Biochemist: The target is a protein involved in ribonucleotide reduction, from Bacillaceae.

Target sequence: MSSGNTIVYYSMTGNTKAFAERFKAEGYEVVSVEHAEPSEPFTLFTPTYNFGEVPQPVREFLDKYEGLLTGVVAFGNRNWGAKFAQAGDLIAEVCEVPLLRKVEMRGTDEDYEYVKERINWQK

Starting minibinder: NENEFEEFLRTFREMFERGEIDDEDIAQALTFFASLLGRADAGEPAVRAYLAMSPEEKRRFIEAFLELMEAYFRRNQ

Computed backbone of the complex, before any changes:
């Protein structure tokens, strides 16, 4: 399934939002889980909280919309070791979609280019 | 659970000792501790309150929060 034009994100501290918003310049629709009502395929960007868990707002969103999910990008801090960006692993396993990349904090330009290539909507 | 809290606390303490606590790490810690206390609903509001603090208030909060969690751990041994 194609990744579609939409990126849905959840962000509490601003890191995930900052990374996701970079994709607006590429023509993506970028929307928070709090406001998103997708009717077409989307990519999810999410941090990990509660010591390695999928954030509750993301879980609630996916209860409704997982059928349109095409991939996940997960965020965190490597200092947490095995728990780093673990929400991405959990979502990929449960929703049977690729985990595209684990990104530390706001991410790097390399992270951005890597993800952009993988969610090749405009091709 | 109790094994998970000990691992969490060890990891957080190590980051604190290295001066490597970022806002993202506090969000991780507050949501975890709120859930541990049976108040998962309080996690996100606590993070929002923390994020609104000045840098100096944040530093004092981090120190007090670590002390609180360590005291909680000792009391529940």
């Amino acid at each position: 399934m194609s990744s579609g034009n939409t990126i849905v994100y959840y962000s509490m501290t601003g890191n995930t939002k900052a990374f996701a918003e970079r994709f607006k310049a590429e023509g993506y629709e970028v929307v928070s889980v709090e406001h998103a009502e997708p009717s077409e395929p989307f990519t999810l960007f999410t941090p990990t909280y509660n010591f390695g868990e999928v954030p509750q707002p993301v879980r609630e969103f996916l209860d409704k919309y997982e059928g349109l999910l095409t991939g996940v990008v997960a965020f965190g801090n490597r200092n947490w070791g095995a728990k780093f960006a673990q929400a991405g692993d959990l979502i990929a396993e449960v929703c049977e979609v690729p985990l595209l990349r684990k990104v530390e904090m706001r991410g790097t330009d390399e992270d951005y280019e890597y993800v952009k290539e993988r969610i090749n909507w405009q091709k | 659970n109790e094994n998970e809290f000990e691992e969490f606390l060890r990891t957080f303490r190590e980051m604190f000792e290295r001066g490597e606590i970022d806002d993202e790490d506090i969000a991780q810690a507050l949501t975890f501790f709120a859930s541990l206390l049976g108040r998962a609903d309080a996690g996100e509001p606590a993070v929002r309150a923390y994020l609104a603090m000045s840098p100096e208030e944040k530093r004092r909060f981090i120190e007090a929060f670590l002390e609180l969690m360590e005291a909680y751990f000792r009391r529940n041994q």

Structural biologist: All structures here are predictions, and any gain, loss or retention of binding is computed rather than measured.

Biochemist: The first round changes the binder by F8->W/T31->Q. What do the original residues touch?

Structural biologist: F8, in helix 1, lies against target F51 and W80. T31, in helix 2, touches target Y49 and hydrogen-bonds to the N50 backbone. The variant ranks far worse, with no reliable binding arrangement predicted. Both replacements are larger, so crowding is plausible.

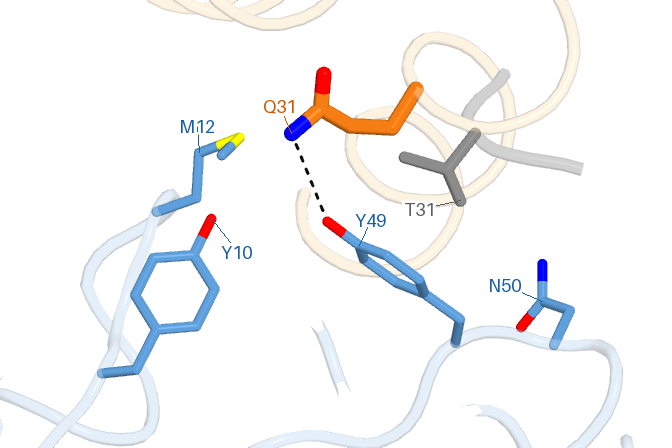
T31->Q near target Y49 and N50, with the old side chain gray, the new one orange and target residues blue. In every panel, a dashed line is a polar contact in that particular model; the discussion ignores those that don't recur across predictions.

Biochemist: What about F8->M/E20->Q/A27->V/Q28->S?

Structural biologist: Besides F8, this involves loop residue E20, which hydrogen-bonds to target N79, and two helix 2 residues. A27 touches target Y49, while Q28 contacts Y49 and W80 and bonds to the N50 and F51 backbone. It ranks worse. Most contacts survive, but S28 falls short of W80, and binder E44 loses target Y10 and M12. No single change can be blamed.

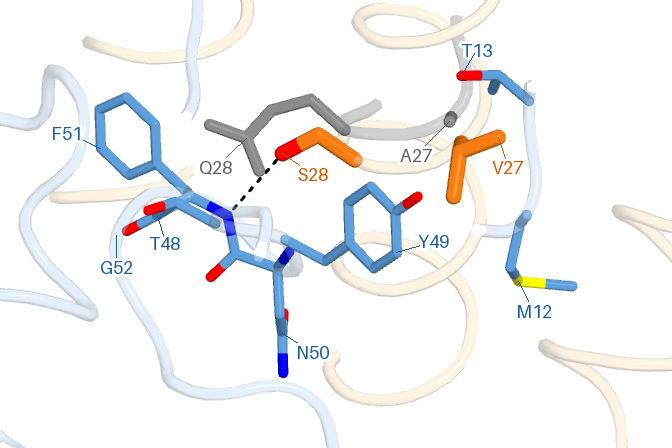
Q28->S and A27->V beside target Y49, N50 and F51.

Biochemist: And F8->W/Q28->I?

Structural biologist: Both original residues touch target W80. The modelled interface deteriorates sharply. I28 has no polar group for bonding to the target backbone, and binder T11 and M15 lose W80, perhaps because the larger W8 displaces helix 1.

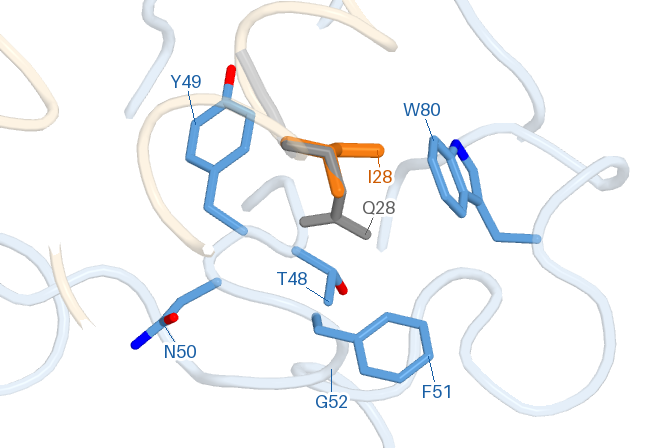
Q28->I among target Y49, N50, F51 and W80.

Biochemist: What does T11->I do alone?

Structural biologist: T11, in helix 1, rests against target W80. The change ranks better and enters the baseline. I11 reaches F51 as well as W80, and a fully nonpolar side chain probably suits those rings better than one with a hydroxyl.

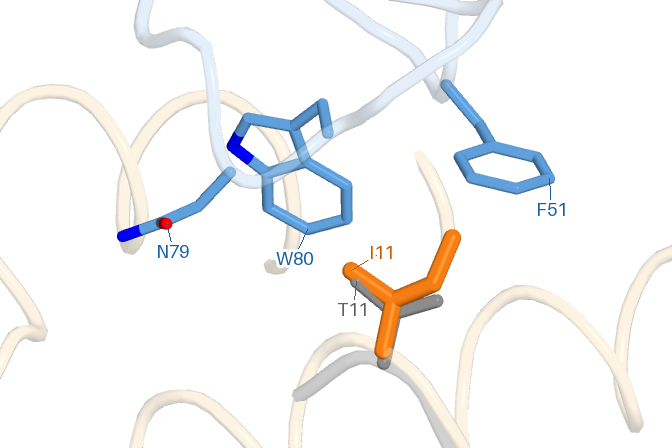
T11->I beside target F51 and W80.

Biochemist: Next is M15->L/F32->H.

Structural biologist: Binder M15 spans target N79 and W80, and F32 lies against N50 and F51. This ranks worse than the baseline. H32 keeps both neighbours, but L15 misses W80, and binder R18 and E20 lose their bonds to N79. Methionine's longer reach may matter, though the more polar H32 could also contribute.

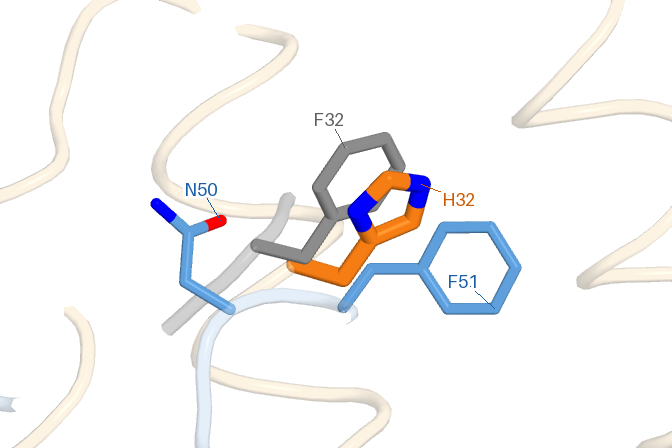
F32->H next to target N50 and F51.

Biochemist: How about E14->R/A27->I/T31->V/F32->Y?

Structural biologist: Binder E14 has no lasting target contact, while the others line target Y49, N50 and F51. The combination ranks far worse. I27 adds target M12 and T13, and Y32 keeps its partners, but V31 loses Y49 and lacks the hydroxyl to bond with the N50 backbone. That missing bond is a plausible cause.

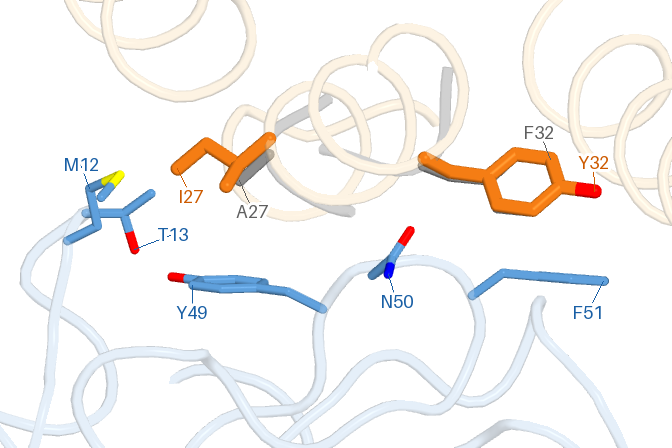
A27->I and F32->Y with target M12, T13, Y49, N50 and F51.

Biochemist: What if two acidic residues swap lengths, D22->E/E24->D?

Structural biologist: D22, in the loop, touches target M105. E24, in helix 2, touches it too and hydrogen-bonds to T13 and Y49. The modelled interface improves, and both changes are kept. E22 still meets M105, while D24 gives it up but holds both bonds. The shorter acid may fit more neatly, though the contacts don't explain the gain.

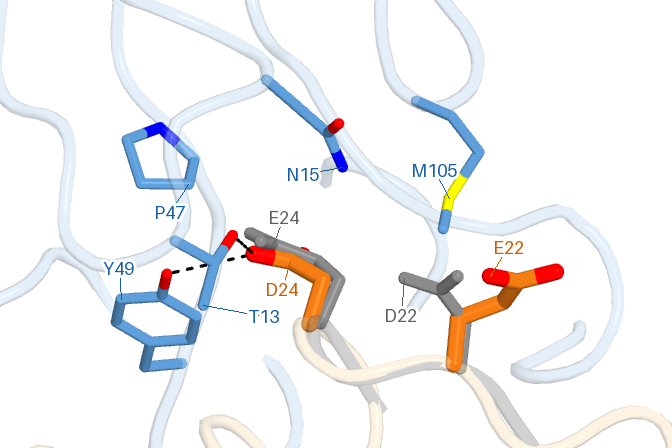
E24->D and D22->E near target T13, Y49 and M105.

Biochemist: Then Q28->P/F32->Y?

Structural biologist: Q28 bonds to the backbone of target N50 and F51, the residues F32 lies against. The pair ranks far worse. Y32 retains its contacts, but P28 loses those bonds, and binder D24 loses target Y49. Proline cannot donate a hydrogen bond and may also distort helix 2.

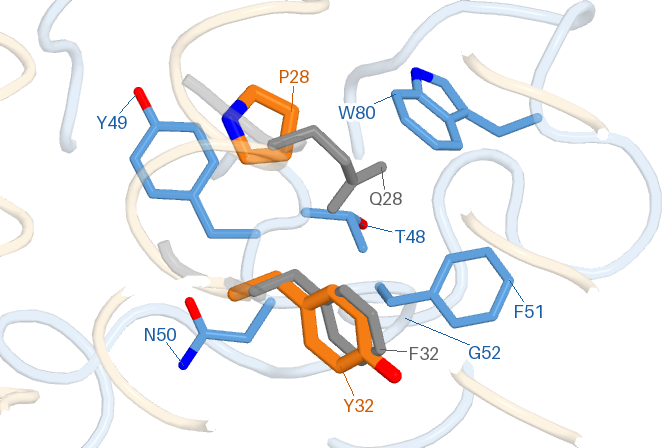
Q28->P and F32->Y beside target Y49, N50, F51 and W80.

Biochemist: What happens with A27->I/Q28->S/F32->Y/E44->M?

Structural biologist: The first three face the target loop from Y49 to F51. E44, in helix 3, bonds to target Y10 and touches M12. This ranks better, and all four join the baseline. I27 bridges target M12 and Y49, and M44 keeps M12 while giving up Y10. S28 preserves the bonds to the loop, and the backbones of S28 and Y32 each gain one to N50.

Small serine may let the helix approach closely while nonpolar neighbours cover M12. Still, I27, S28 and Y32 each appear in earlier variants that rank worse, so the credit belongs to the combination.

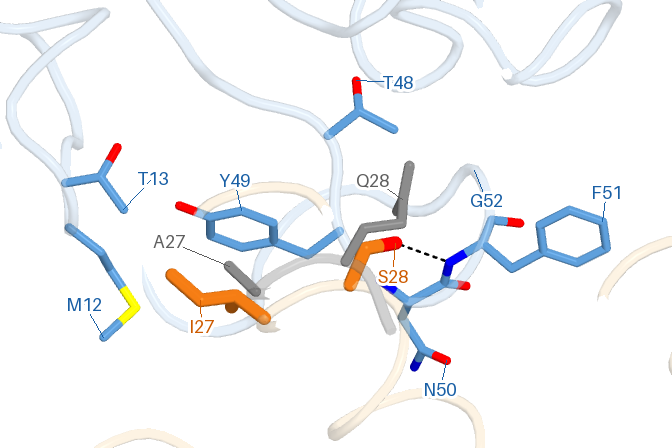
Q28->S and A27->I with target M12, Y49, N50 and F51.

Biochemist: And D25->F by itself?

Structural biologist: D25, in helix 2, nestles against target N77 and W80 and hydrogen-bonds to both. The modelled interface deteriorates badly, leaving no dependable placement for the binder. A bulky ring that cannot accept those bonds probably misfits this site.

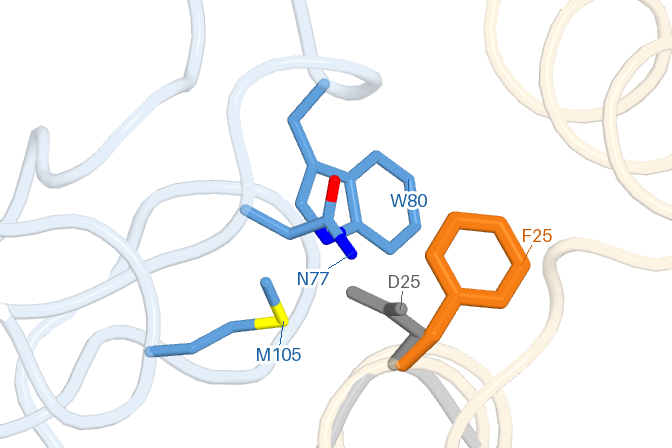
D25->F near target N77, W80 and M105.

Biochemist: What comes of I27->A/F73->R?

Structural biologist: I27 touches target M12 and Y49, whereas F73, in helix 4, has no steady target partner. The result ranks worse. A27 keeps only Y49, suggesting that the reach to M12 is useful. R73 also stays off the target, but could affect the binder's fold.

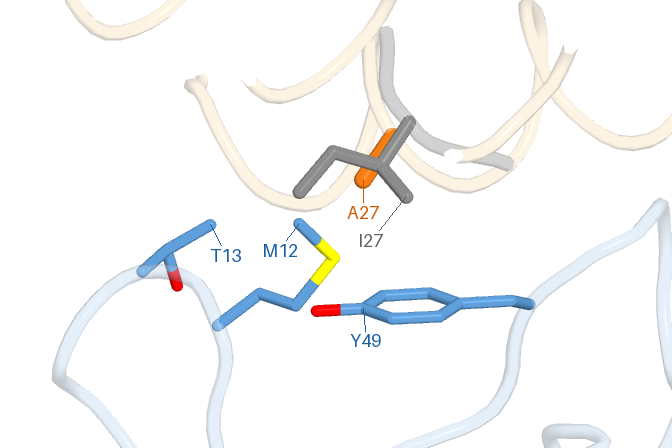
I27->A beside target M12, T13 and Y49.

Biochemist: How does E4->P fare?

Structural biologist: E4, at the start of helix 1, touches target F51 and forms a salt bridge with K83. The ranking is essentially unchanged, so the baseline keeps E4. P4 only grazes F51 and loses the bridge, which therefore seems dispensable. Proline is also often tolerated in a helix's first turn.

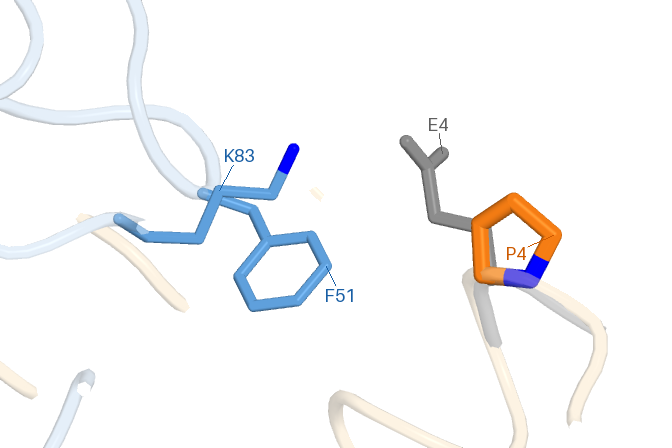
E4->P near target F51 and K83.

Biochemist: Now E14->R/E22->D, which restores aspartate in the loop.

Structural biologist: E14 makes no regular target contact, and E22 touches target M105. This ranks better and becomes the baseline. D22 keeps M105 and gains a hydrogen bond to target N15. Binder F12 also meets target W80, although I11 loses F51. The new bond may help, but an indirect effect of R14, which stays off the target, cannot be excluded.

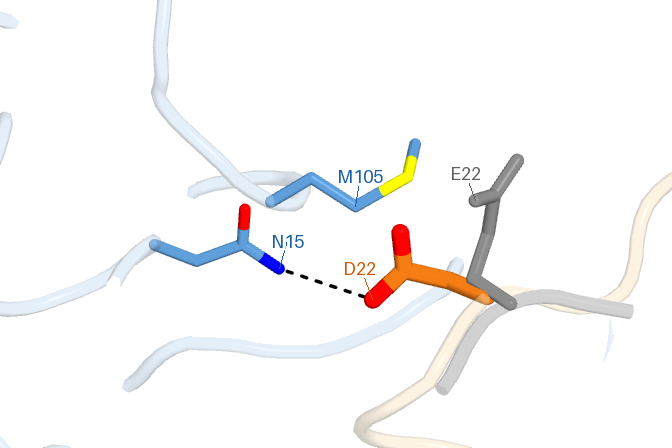
E22->D beside target N15 and M105.

Biochemist: What about S28->K/T31->V?

Structural biologist: Both original residues bond to the target backbone, S28 at N50 and F51, and T31 at N50. The variant ranks far worse. K28 reaches the T48 backbone and W80, and V31 still touches N50, but the original bonds vanish. The loop appears to need polar partners in exactly those places.

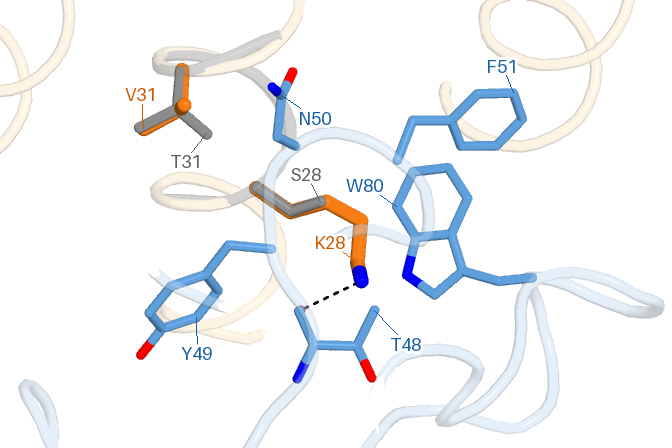
S28->K and T31->V among target T48, Y49, N50, F51 and W80.

Biochemist: And two smaller hydrophobic residues, F8->L/I27->V?

Structural biologist: F8 lies on target F51 and W80, and I27 on M12 and Y49. The modelled interface deteriorates greatly. L8 keeps both partners, but V27 misses M12, and binder S28 loses bonds to the N50 and F51 backbone. Trimming both side chains may loosen the fit around that loop.

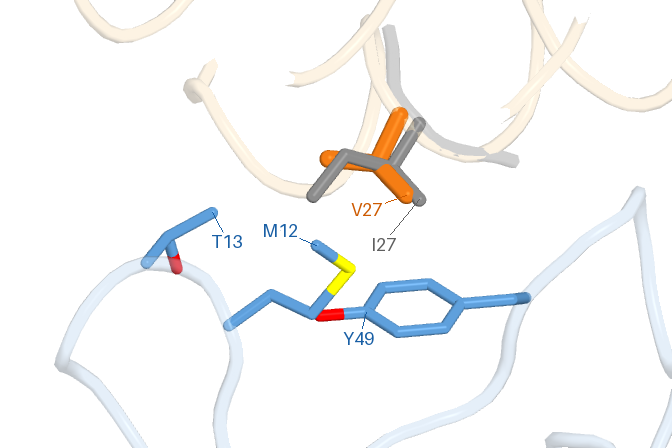
I27->V near target M12, T13 and Y49.

Biochemist: Next comes R18->L/E20->N/D25->H/Y32->F.

Structural biologist: Binder R18 brushes target N79, E20 bonds to N77 and N79, D25 bonds to N77 and W80, and Y32 meets N50 and F51. This set ranks far worse. F32 preserves its contacts, but L18 loses touch, N20 loses both bonds, and H25 loses the bond to W80. The thinner polar network is the likely cause.

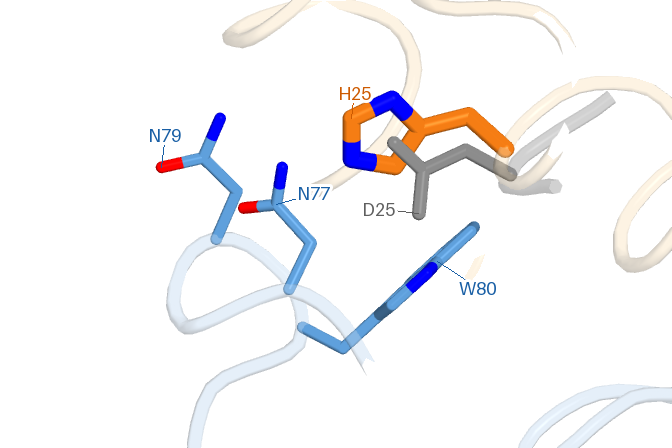
D25->H beside target N77, N79 and W80.

Biochemist: What about E20->W/D24->I/I27->Y/Y32->W?

Structural biologist: E20 bonds to target N77 and N79, and D24 to T13, N15 and Y49. I27 and Y32 cover target M12 and the Y49 loop. It ranks far worse, and no trustworthy complex emerges. Removing two hydrogen-bonding acids while adding so much bulk probably spoils the fit.

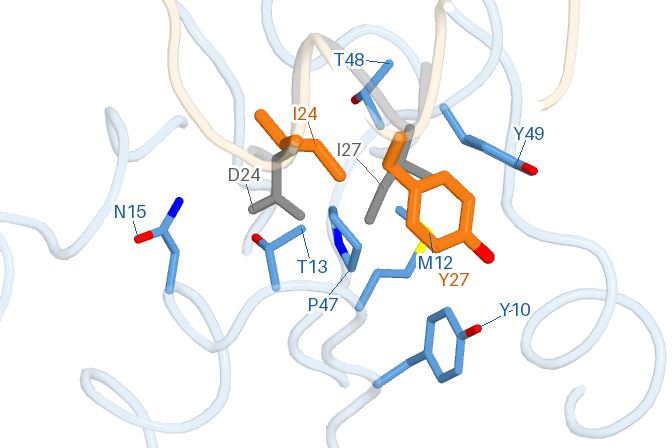
D24->I and I27->Y near target M12, T13, N15 and Y49.

Biochemist: Which design is best overall?

Structural biologist: The baseline carrying T11->I/E14->R/E24->D/A27->I/Q28->S/F32->Y/E44->M. It ranks far better than the start, with a confidently predicted interface.

Final sequence: NENEFEEFLRIFRRMFERGEIDDDDIISALTYFASLLGRADAGMPAVRAYLAMSPEEKRRFIEAFLELMEAYFRRNQ

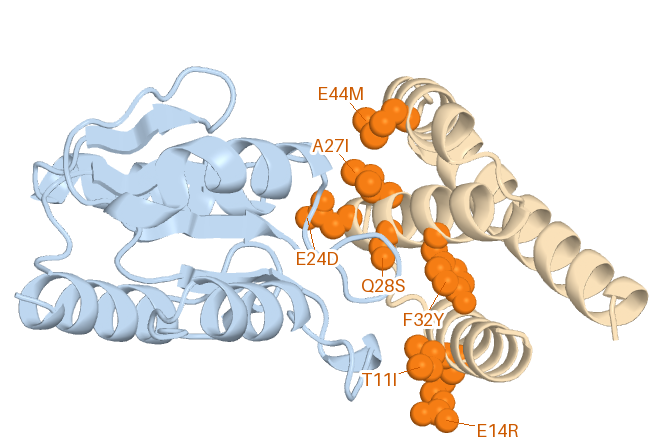
The final complex, with the target pale blue, the binder pale orange and side chains that differ from the start as orange spheres.

Biochemist: So what does this target want from a binder?

Structural biologist: The predictions favor nonpolar packing around well-placed hydrogen bonds. Binder F8, I11, F12 and M15 cover target W80, with F8 also on F51. Binder I27, M44 and V47 cover target M12. Along target Y49 to F51, the favored residues are small hydroxyl-bearing S28 and T31, which bond to the backbone, and an aromatic at 32.

Acids supply the other anchors: binder D25 for target N77 and W80, D24 for T13, N15 and Y49, D22 for N15, and E20 for N79. The salt bridge from binder E4 looks optional.

The predictions disfavor a bulky ring at binder position 25. With less certainty, since these changes come in groups, they also disfavor replacing F8 or T31, shrinking I27, putting isoleucine, proline or lysine at 28, and trading the anchoring acids for large hydrophobic side chains.